# Minibinder variants against HpxZ

The target is the oxalurate catabolism protein HpxZ.

Target sequence: MSIDTASIDLPEVIAEVTAAFHAYEHALMHDDIAAMDALFHAAPSTVRYGVGEVLYGSEAIRAFRIGRGGSPQRQLVHVAVHGFGQDLATTHAEFVREGSTAHGRQSQTWVRFTDGWKVVAAHVSLQGSHA

Starting binder: MKELVEEMRNLPSSEFARFFVLLFKAVAEIYREQSNNREAFKEEIEGLAEVLKEYYERTDVSKELYEIFLAALPAMEARLLRRIDEKAKQ

Folding the sequences together gives this model.
């Protein structure tokens, strides 16, 4: 099955994924591990590449969040949401962490499951500096 | 269902993300229960909109976040109403 261009950025997908993304951001900023887990797909195929870590599987991701003790506070400076059909979406965010001027970037792949939208892959990086 | 909504009504603003996760689950549960009754489905979704409004009124959640989640609820409703209507044609 292929995606028709008419089903790119469907309004309902944009609205739902935007809400899920901001729910995740709120959970991250409050270290609400249960909420973050609920927004990630509970499976061995779920992947999170963080700034300093590589995590394969939802169990590894949960263990990392528990052991971490919170994420650095950050402010979002750009957010892009796109949908591809009814059940697939991407979010891309730029952010600045407290005490830093370097931009970070976050990409997430979202899939609609029966009980809501879940992240199946995530990548977070800091923009490299140039002397 | 009553347990999901009761939990939602008792969440503080610091657990807004959990509120949203429960909102998605409640919509899914309403659909499972009312997929053959369009009017009951709509009425129960309106009840969830009231729960979201009450949450906003009793907490310090920003207007921006409230409006984002308020927009998501009719989007979920519209999608599921189309599924209900398509099932009725079969």
């Amino acid at each position: 099955m292929s995606i028709d261009t008419a089903s790119i950025d469907l309004p309902e997908v944009i609205a739902e994924v935007t809400a899920a993304f901001h729910a995740y951001e709120h959970a991250l900023m409050h270290d609400d591990i249960a909420a973050m887990d609920a927004l990630f797909h509970a499976a061995p195929s779920t992947v999170r590449y963080g700034v300093g870590e590589v995590l394969y599987g939802s169990e590894a991701i949960r263990a990392f969040r528990i052991g971490r003790g919170g994420s650095p506070q950050r402010q979002l400076v750009h957010v892009a949401v796109h949908g591809f059909g009814q059940d697939l979406a991407t979010t891309h965010a730029e952010f600045v962490r407290e005490g830093s001027t370097a931009h970070g970037r976050q990409s997430q792949t979202w899939v609609r499951f029966t009980d809501g939208w879940k992240v199946v892959a995530a990548h977070v990086s800091l923009q490299g500096s140039h002397a | 269902m009553k347990e999901l909504v009761e939990e939602m009504r008792n969440l503080p603003s610091s657990e807004f993300a959990r509120f949203f996760v429960l909102l998605f689950k409640a919509v899914a549960e309403i659909y499972r229960e009312q997929s053959n009754n369009r009017e009951a489905f709509k009425e129960e979704i309106e009840g969830l909109a009231e729960v979201l409004k009450e949450y906003y009124e009793r907490t310090d959640v920003s207007k921006e976040l409230y409006e984002i989640f308020l927009a998501a609820l009719p989007a979920m409703e519209a999608r599921l109403l189309r599924r209900i209507d398509e099932k009725a044609k079969q």

All structures and binding outcomes here are computational predictions; none has been measured.

## Helices 2 and 4 of the binder

Variant 1. Binder Arg18, on helix 2, grazes target Asp32 and Ala35, while Met76, on helix 4, rests against target Glu16. What does R18M+M76H do?

Result: Computed binding goes down sharply, and no reliable complex is predicted. Neither mutation can be blamed separately. The starting design remains the parent, the best design so far and the basis for the next variant.

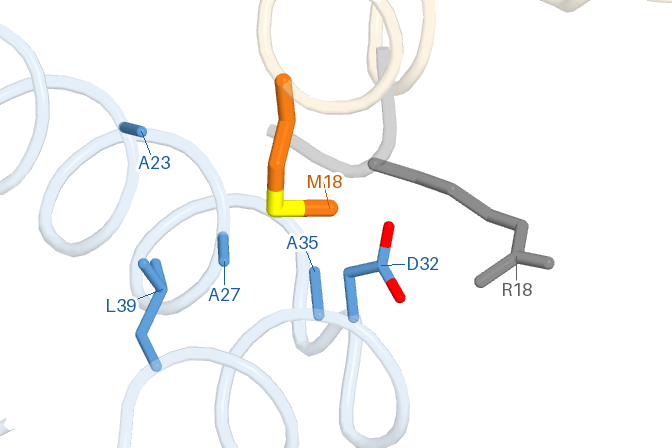
R18M overlaid on the parent's pose near target Asp32 and Ala35, with the old side chain gray, the new one orange and target residues blue. Throughout, dashed lines are the polar contacts of just the one model drawn; a bond that most other predictions lack is treated as absent in the text.

Variant 2. Binder Ala17, on helix 2, sits against target Ala23 and Ala27. How does A17M fare?

Result: Predicted affinity is far lower, and the binder's placement is uncertain. Methionine probably needs more room than this close approach allows.

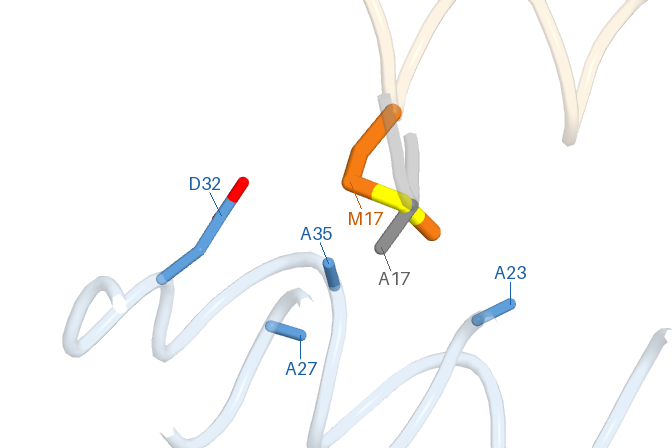
A17M beside target Ala23, Ala27, Asp32 and Ala35.

Variant 3. On binder helix 4, Ile68 contacts target Thr18, Ala19 and His22, and Ala72 brushes target Ala15, Glu16 and Ala19. What follows from I68Q+A72I?

Result: The predicted effect is strongly negative, with no dependable binding mode. Lost nonpolar contact at 68, crowding at 72, or both could be responsible.

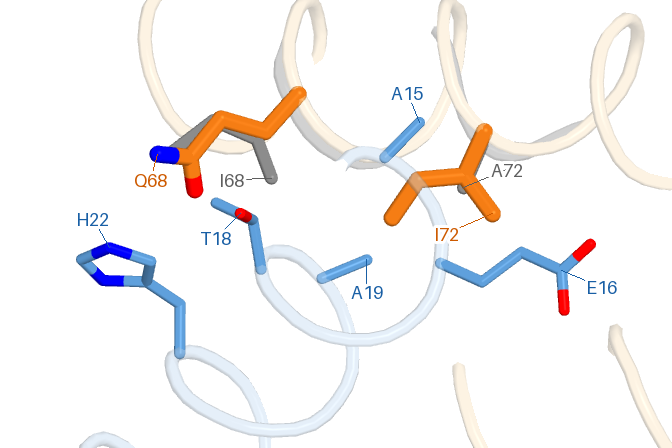
I68Q+A72I on the parent's pose, with target Ala15, Glu16, Thr18, Ala19 and His22.

Variant 4. Binder Phe20 covers target Ala19, Ala20 and Ala23, and binder Ala72 lies at the edge of that patch. What happens with F20M+A72R?

Result: Computed binding drops steeply, leaving the contacts unresolved. The alanine patch may prefer a broad ring, or a long, charged arginine may fit poorly beside it.

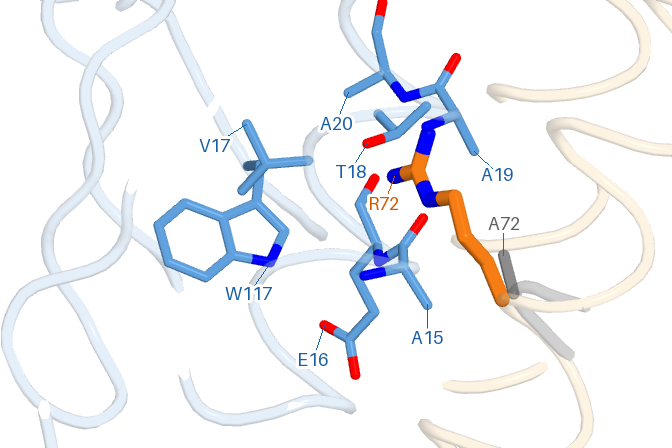
A72R on the parent's pose, near target Ala15, Glu16 and Ala19.

## Along binder helix 4

Variant 5. What if I68N alone replaces the binder isoleucine that meets target Thr18, Ala19 and His22?

Result: Predicted affinity is much lower, and the binder finds no convincing position. A short, polar amide is probably a poor cover for the target's methyl groups and histidine ring.

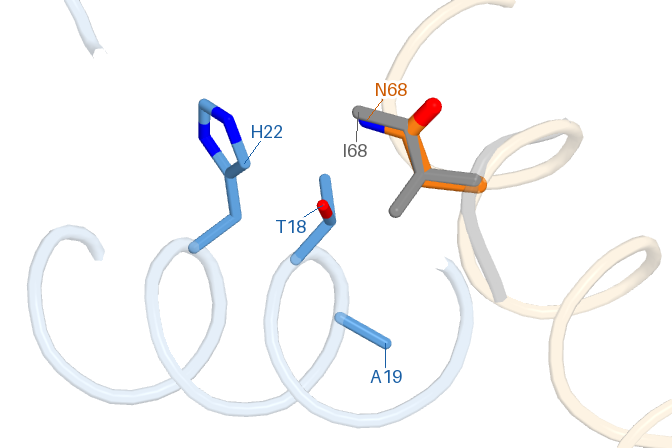
I68N on the parent's pose, with target Thr18, Ala19 and His22.

Variant 6. Binder Arg79 forms a salt bridge with target Glu16 and also lies against the like-charged target Arg112. What is the effect of R79Q?

Result: The predicted effect is large and negative, with no trustworthy complex. Losing arginine's charge pairing or its reach apparently outweighs any relief from repulsion.

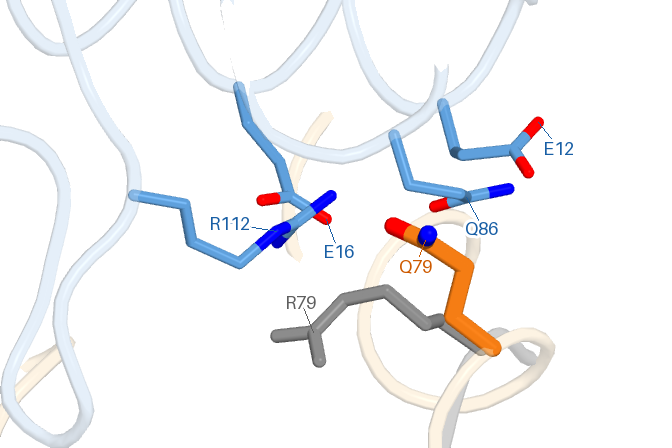
R79Q on the parent's pose, near target Glu16 and Arg112.

Variant 7. How does I68L, which swaps isoleucine for its isomer, fare against target Thr18, Ala19 and His22?

Result: Computed binding goes down. Binder Leu68 keeps target His22 but loses Thr18 and Ala19, suggesting that branching matters here as well as hydrophobicity.

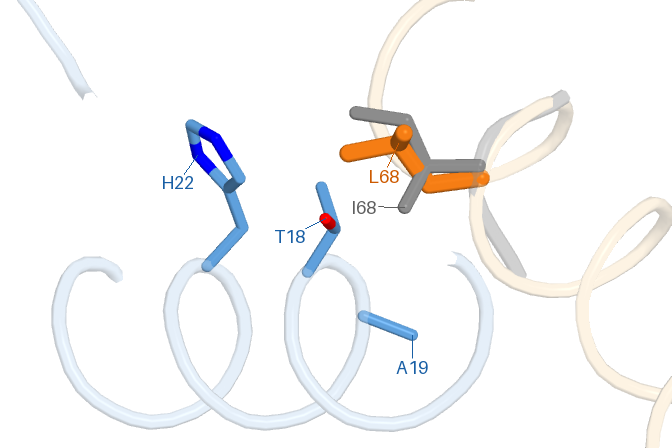
I68L facing target Thr18, Ala19 and His22.

Variant 8. Binder Met76 and Arg79 both engage target Glu16, and Arg79 also meets target Arg112. What does M76Y+R79P do?

Result: Predicted affinity is far lower, and the docking is uncertain. Proline removes the charge and may distort the helix, though the bulky tyrosine could contribute too.

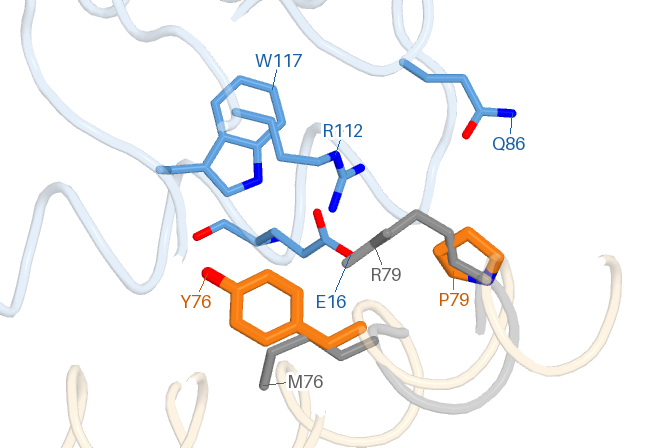
M76Y+R79P with target Glu16, Gln86, Arg112 and Trp117.

Variant 9. Binder Ile68 lies on target Thr18, Ala19 and His22, while binder Arg82 forms a salt bridge with target Glu12. What comes of I68K+R82E?

Result: Computed binding falls a long way, with no clear bound arrangement. Lysine brings charge to a largely nonpolar contact, and glutamate may repel target Glu12; their shares cannot be separated.

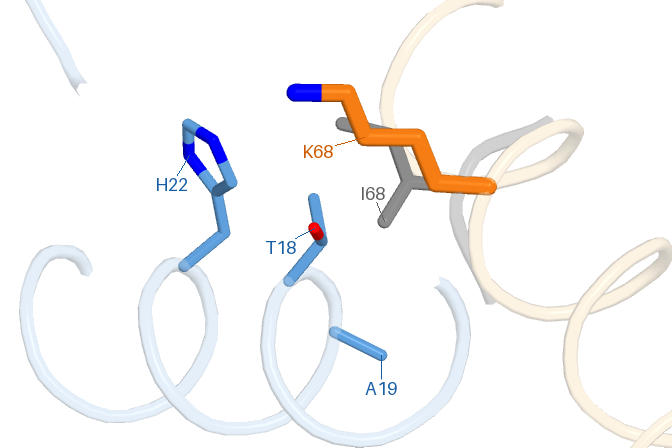
I68K on the parent's pose, with target Thr18, Ala19 and His22.

## Around target Glu16 and the neighboring alanines

Variant 10. Binder Ala72 skims target Ala15, Glu16 and Ala19, and binder Met76 leans on that same glutamate. How does A72S+M76I compare with the parent?

Result: Predicted affinity is lower. Both new residues keep the old contacts, while target His22 trades binder Leu65 for Phe69. These contacts do not clearly explain the loss.

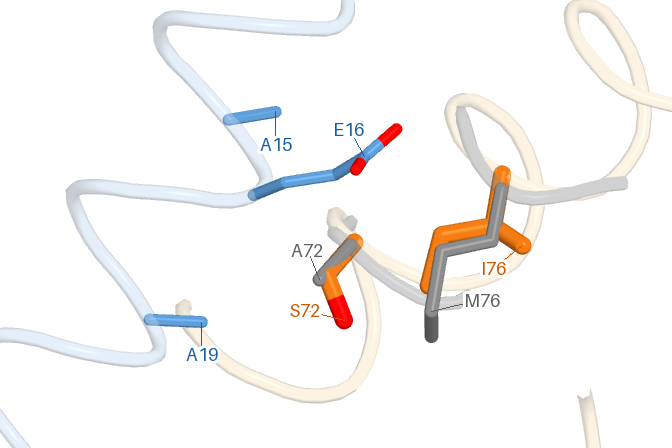
A72S+M76I beside target Ala15, Glu16 and Ala19.

Variant 11. Binder Ala17 touches target Ala23 and Ala27, and binder Arg79 touches target Glu16 and Arg112. What happens with A17L+R79Y?

Result: The predicted effect is strongly negative, and no contacts can be assigned reliably. Either mutation might suffice, since enlarging residue 17 and replacing Arg79 are each costly alone.

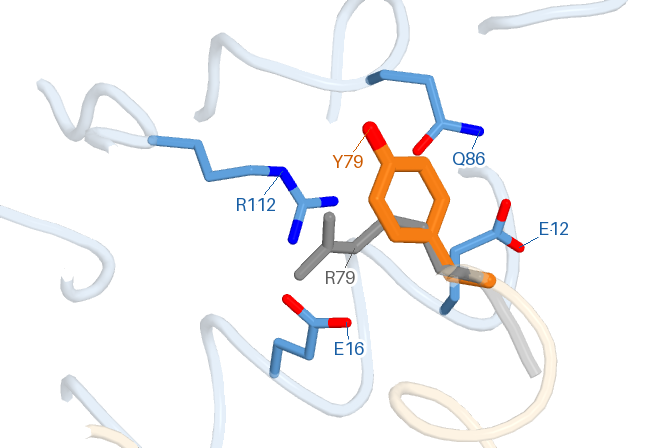
R79Y on the parent's pose, near target Glu16 and Arg112.

Variant 12. What if M76G removes the binder side chain that rests on target Glu16?

Result: Computed binding goes down heavily, and the complex is poorly defined. Glycine gives up the side-chain contact and probably also loosens helix 4.

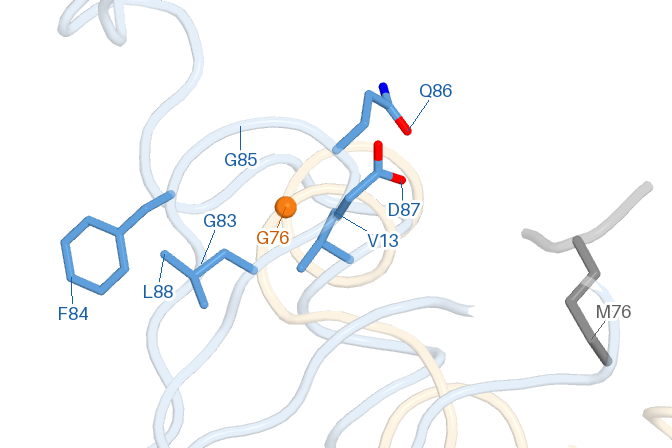
M76G with target Val13 and the stretch from Gly83 to Leu88.

Variant 13. Binder Phe69 presses on target Ala19 and Ala23, while binder Arg79 pairs with target Glu16 beside Arg112. How does F69Y+R79H fare?

Result: Predicted affinity is much lower, without a credible placement. Histidine is short and mostly neutral, so it likely cannot stand in for arginine. The tyrosine's own effect is unknown.

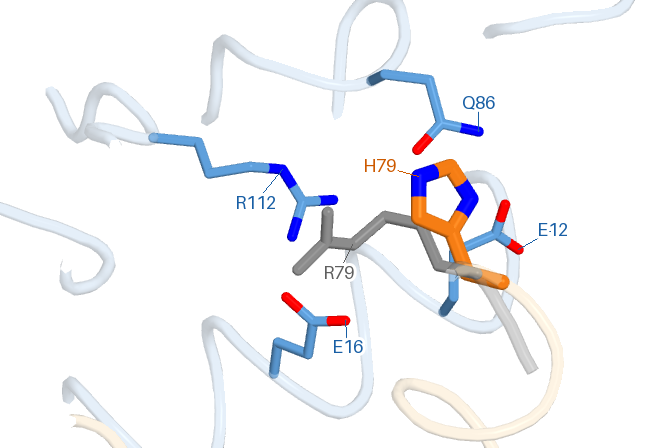
R79H on the parent's pose, near target Glu16 and Arg112.

## Around target His26 and the edges of the site

Variant 14. Binder Ser13, in a loop, makes only glancing contact with target His26, and binder Arg82 pairs with target Glu12. What does S13E+R82Y do?

Result: Computed binding is essentially unchanged, and the starting design stays the parent. Binder Glu13 hydrogen-bonds to target His26 through both backbone and side chain, while Tyr82 has no lasting partner. A gain and a loss may cancel.

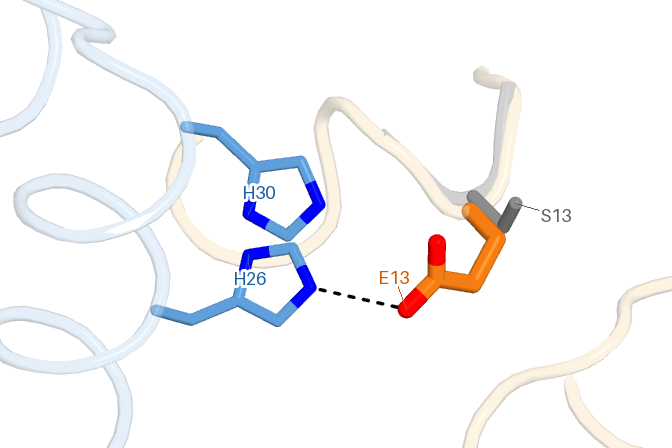
S13E beside target His26 and His30.

Variant 15. What if A17G removes the binder methyl group that faces target Ala23 and Ala27?

Result: Computed binding goes up greatly, and this variant becomes the parent. The Gly17 backbone hydrogen-bonds to target His26. Binder Ser14, Phe24 and Leu65 gain contacts with target His30, Asp115 and His26, respectively, although Phe24 leaves target Trp117. Glycine probably lets the helices settle closer, which fits the losses in variants with methionine or leucine here.

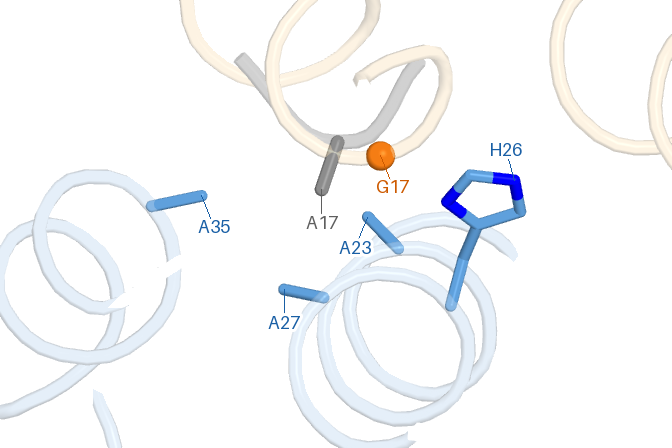
A17G with target Ala23, His26, Ala27 and Ala35.

Variant 16. In the parent carrying A17G, binder Phe69 contacts target Ala19 and Ala23. What follows from F69W?

Result: The predicted effect is negative, so the parent stands. Trp69 keeps both contacts and adds a hydrogen bond to the backbone of target Ala19, but binder Ser14 and Leu65 lose target His30 and His26, respectively. The larger ring may undo the closer fit.

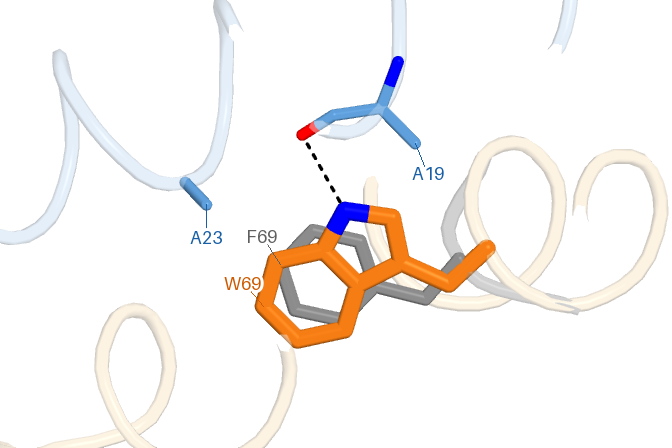
F69W against target Ala19 and Ala23.

Variant 17. On binder helix 2, Phe16 lies against target His26, and Phe24 against target Asp115 and Gly116. How does F16A+F24Q fare?

Result: Predicted affinity is higher, and both mutations are kept. Ala16 still touches target His26, while Gln24 retains target Gly116 and hydrogen-bonds to the backbone of Trp117. Binder Ser14 loses target His30, Phe69 loses target Ala19, and Gly17 loses its bond to target His26. Glutamine may suit the target strand's polar backbone, but neither mutation is tested alone.

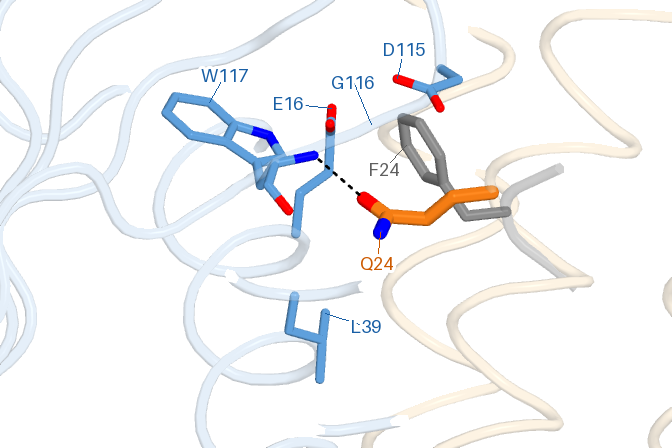
F24Q near target Asp115, Gly116 and Trp117.

## The interface as a whole

The best design overall is variant 17, carrying F16A+A17G+F24Q, with predicted affinity far higher than the start's and a confidently modelled interface.

Final binder: MKELVEEMRNLPSSEAGRFFVLLQKAVAEIYREQSNNREAFKEEIEGLAEVLKEYYERTDVSKELYEIFLAALPAMEARLLRRIDEKAKQ

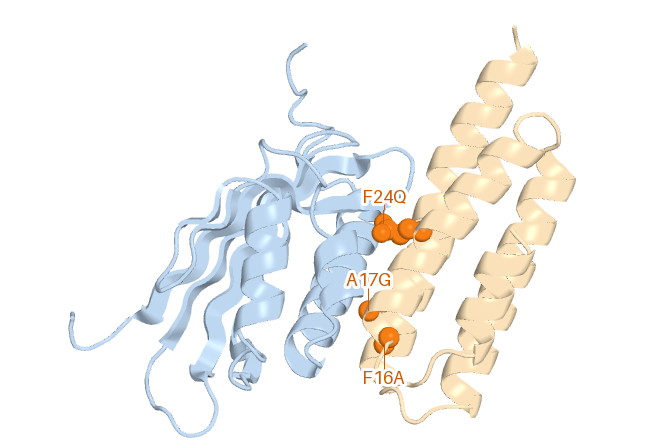
The final complex, with the target pale blue, the binder pale orange and the side chains changed by F16A+A17G+F24Q as orange spheres.

The predictions favor a close, largely nonpolar fit against the target helix bearing Ala19 and Ala23. Binder Phe20 and Phe69 cover its alanines, Leu65 meets target His22 and His26, and Val21 reaches target Ala38 and Leu39 nearby. At binder position 68, isoleucine is preferred even over leucine. Glycine at 17 gives the clearest computed gain, and alanine at 16 with a hydrogen-bonding glutamine at 24 is favored as a pair.

Farther along binder helix 4, the predictions favor keeping Met76 against target Glu16, and arginine at 79. In the final model Arg79 touches target Arg112 without its earlier salt bridge, so its value may go beyond charge. Binder Arg82 pairs with target Glu12, though tyrosine is tolerated there alongside S13E.

The predictions argue against bulk at binder position 17, polar residues at 68, a larger ring at 69 and glycine at 76. An added hydrogen bond does not by itself ensure higher computed binding, because the surrounding fit can change with it.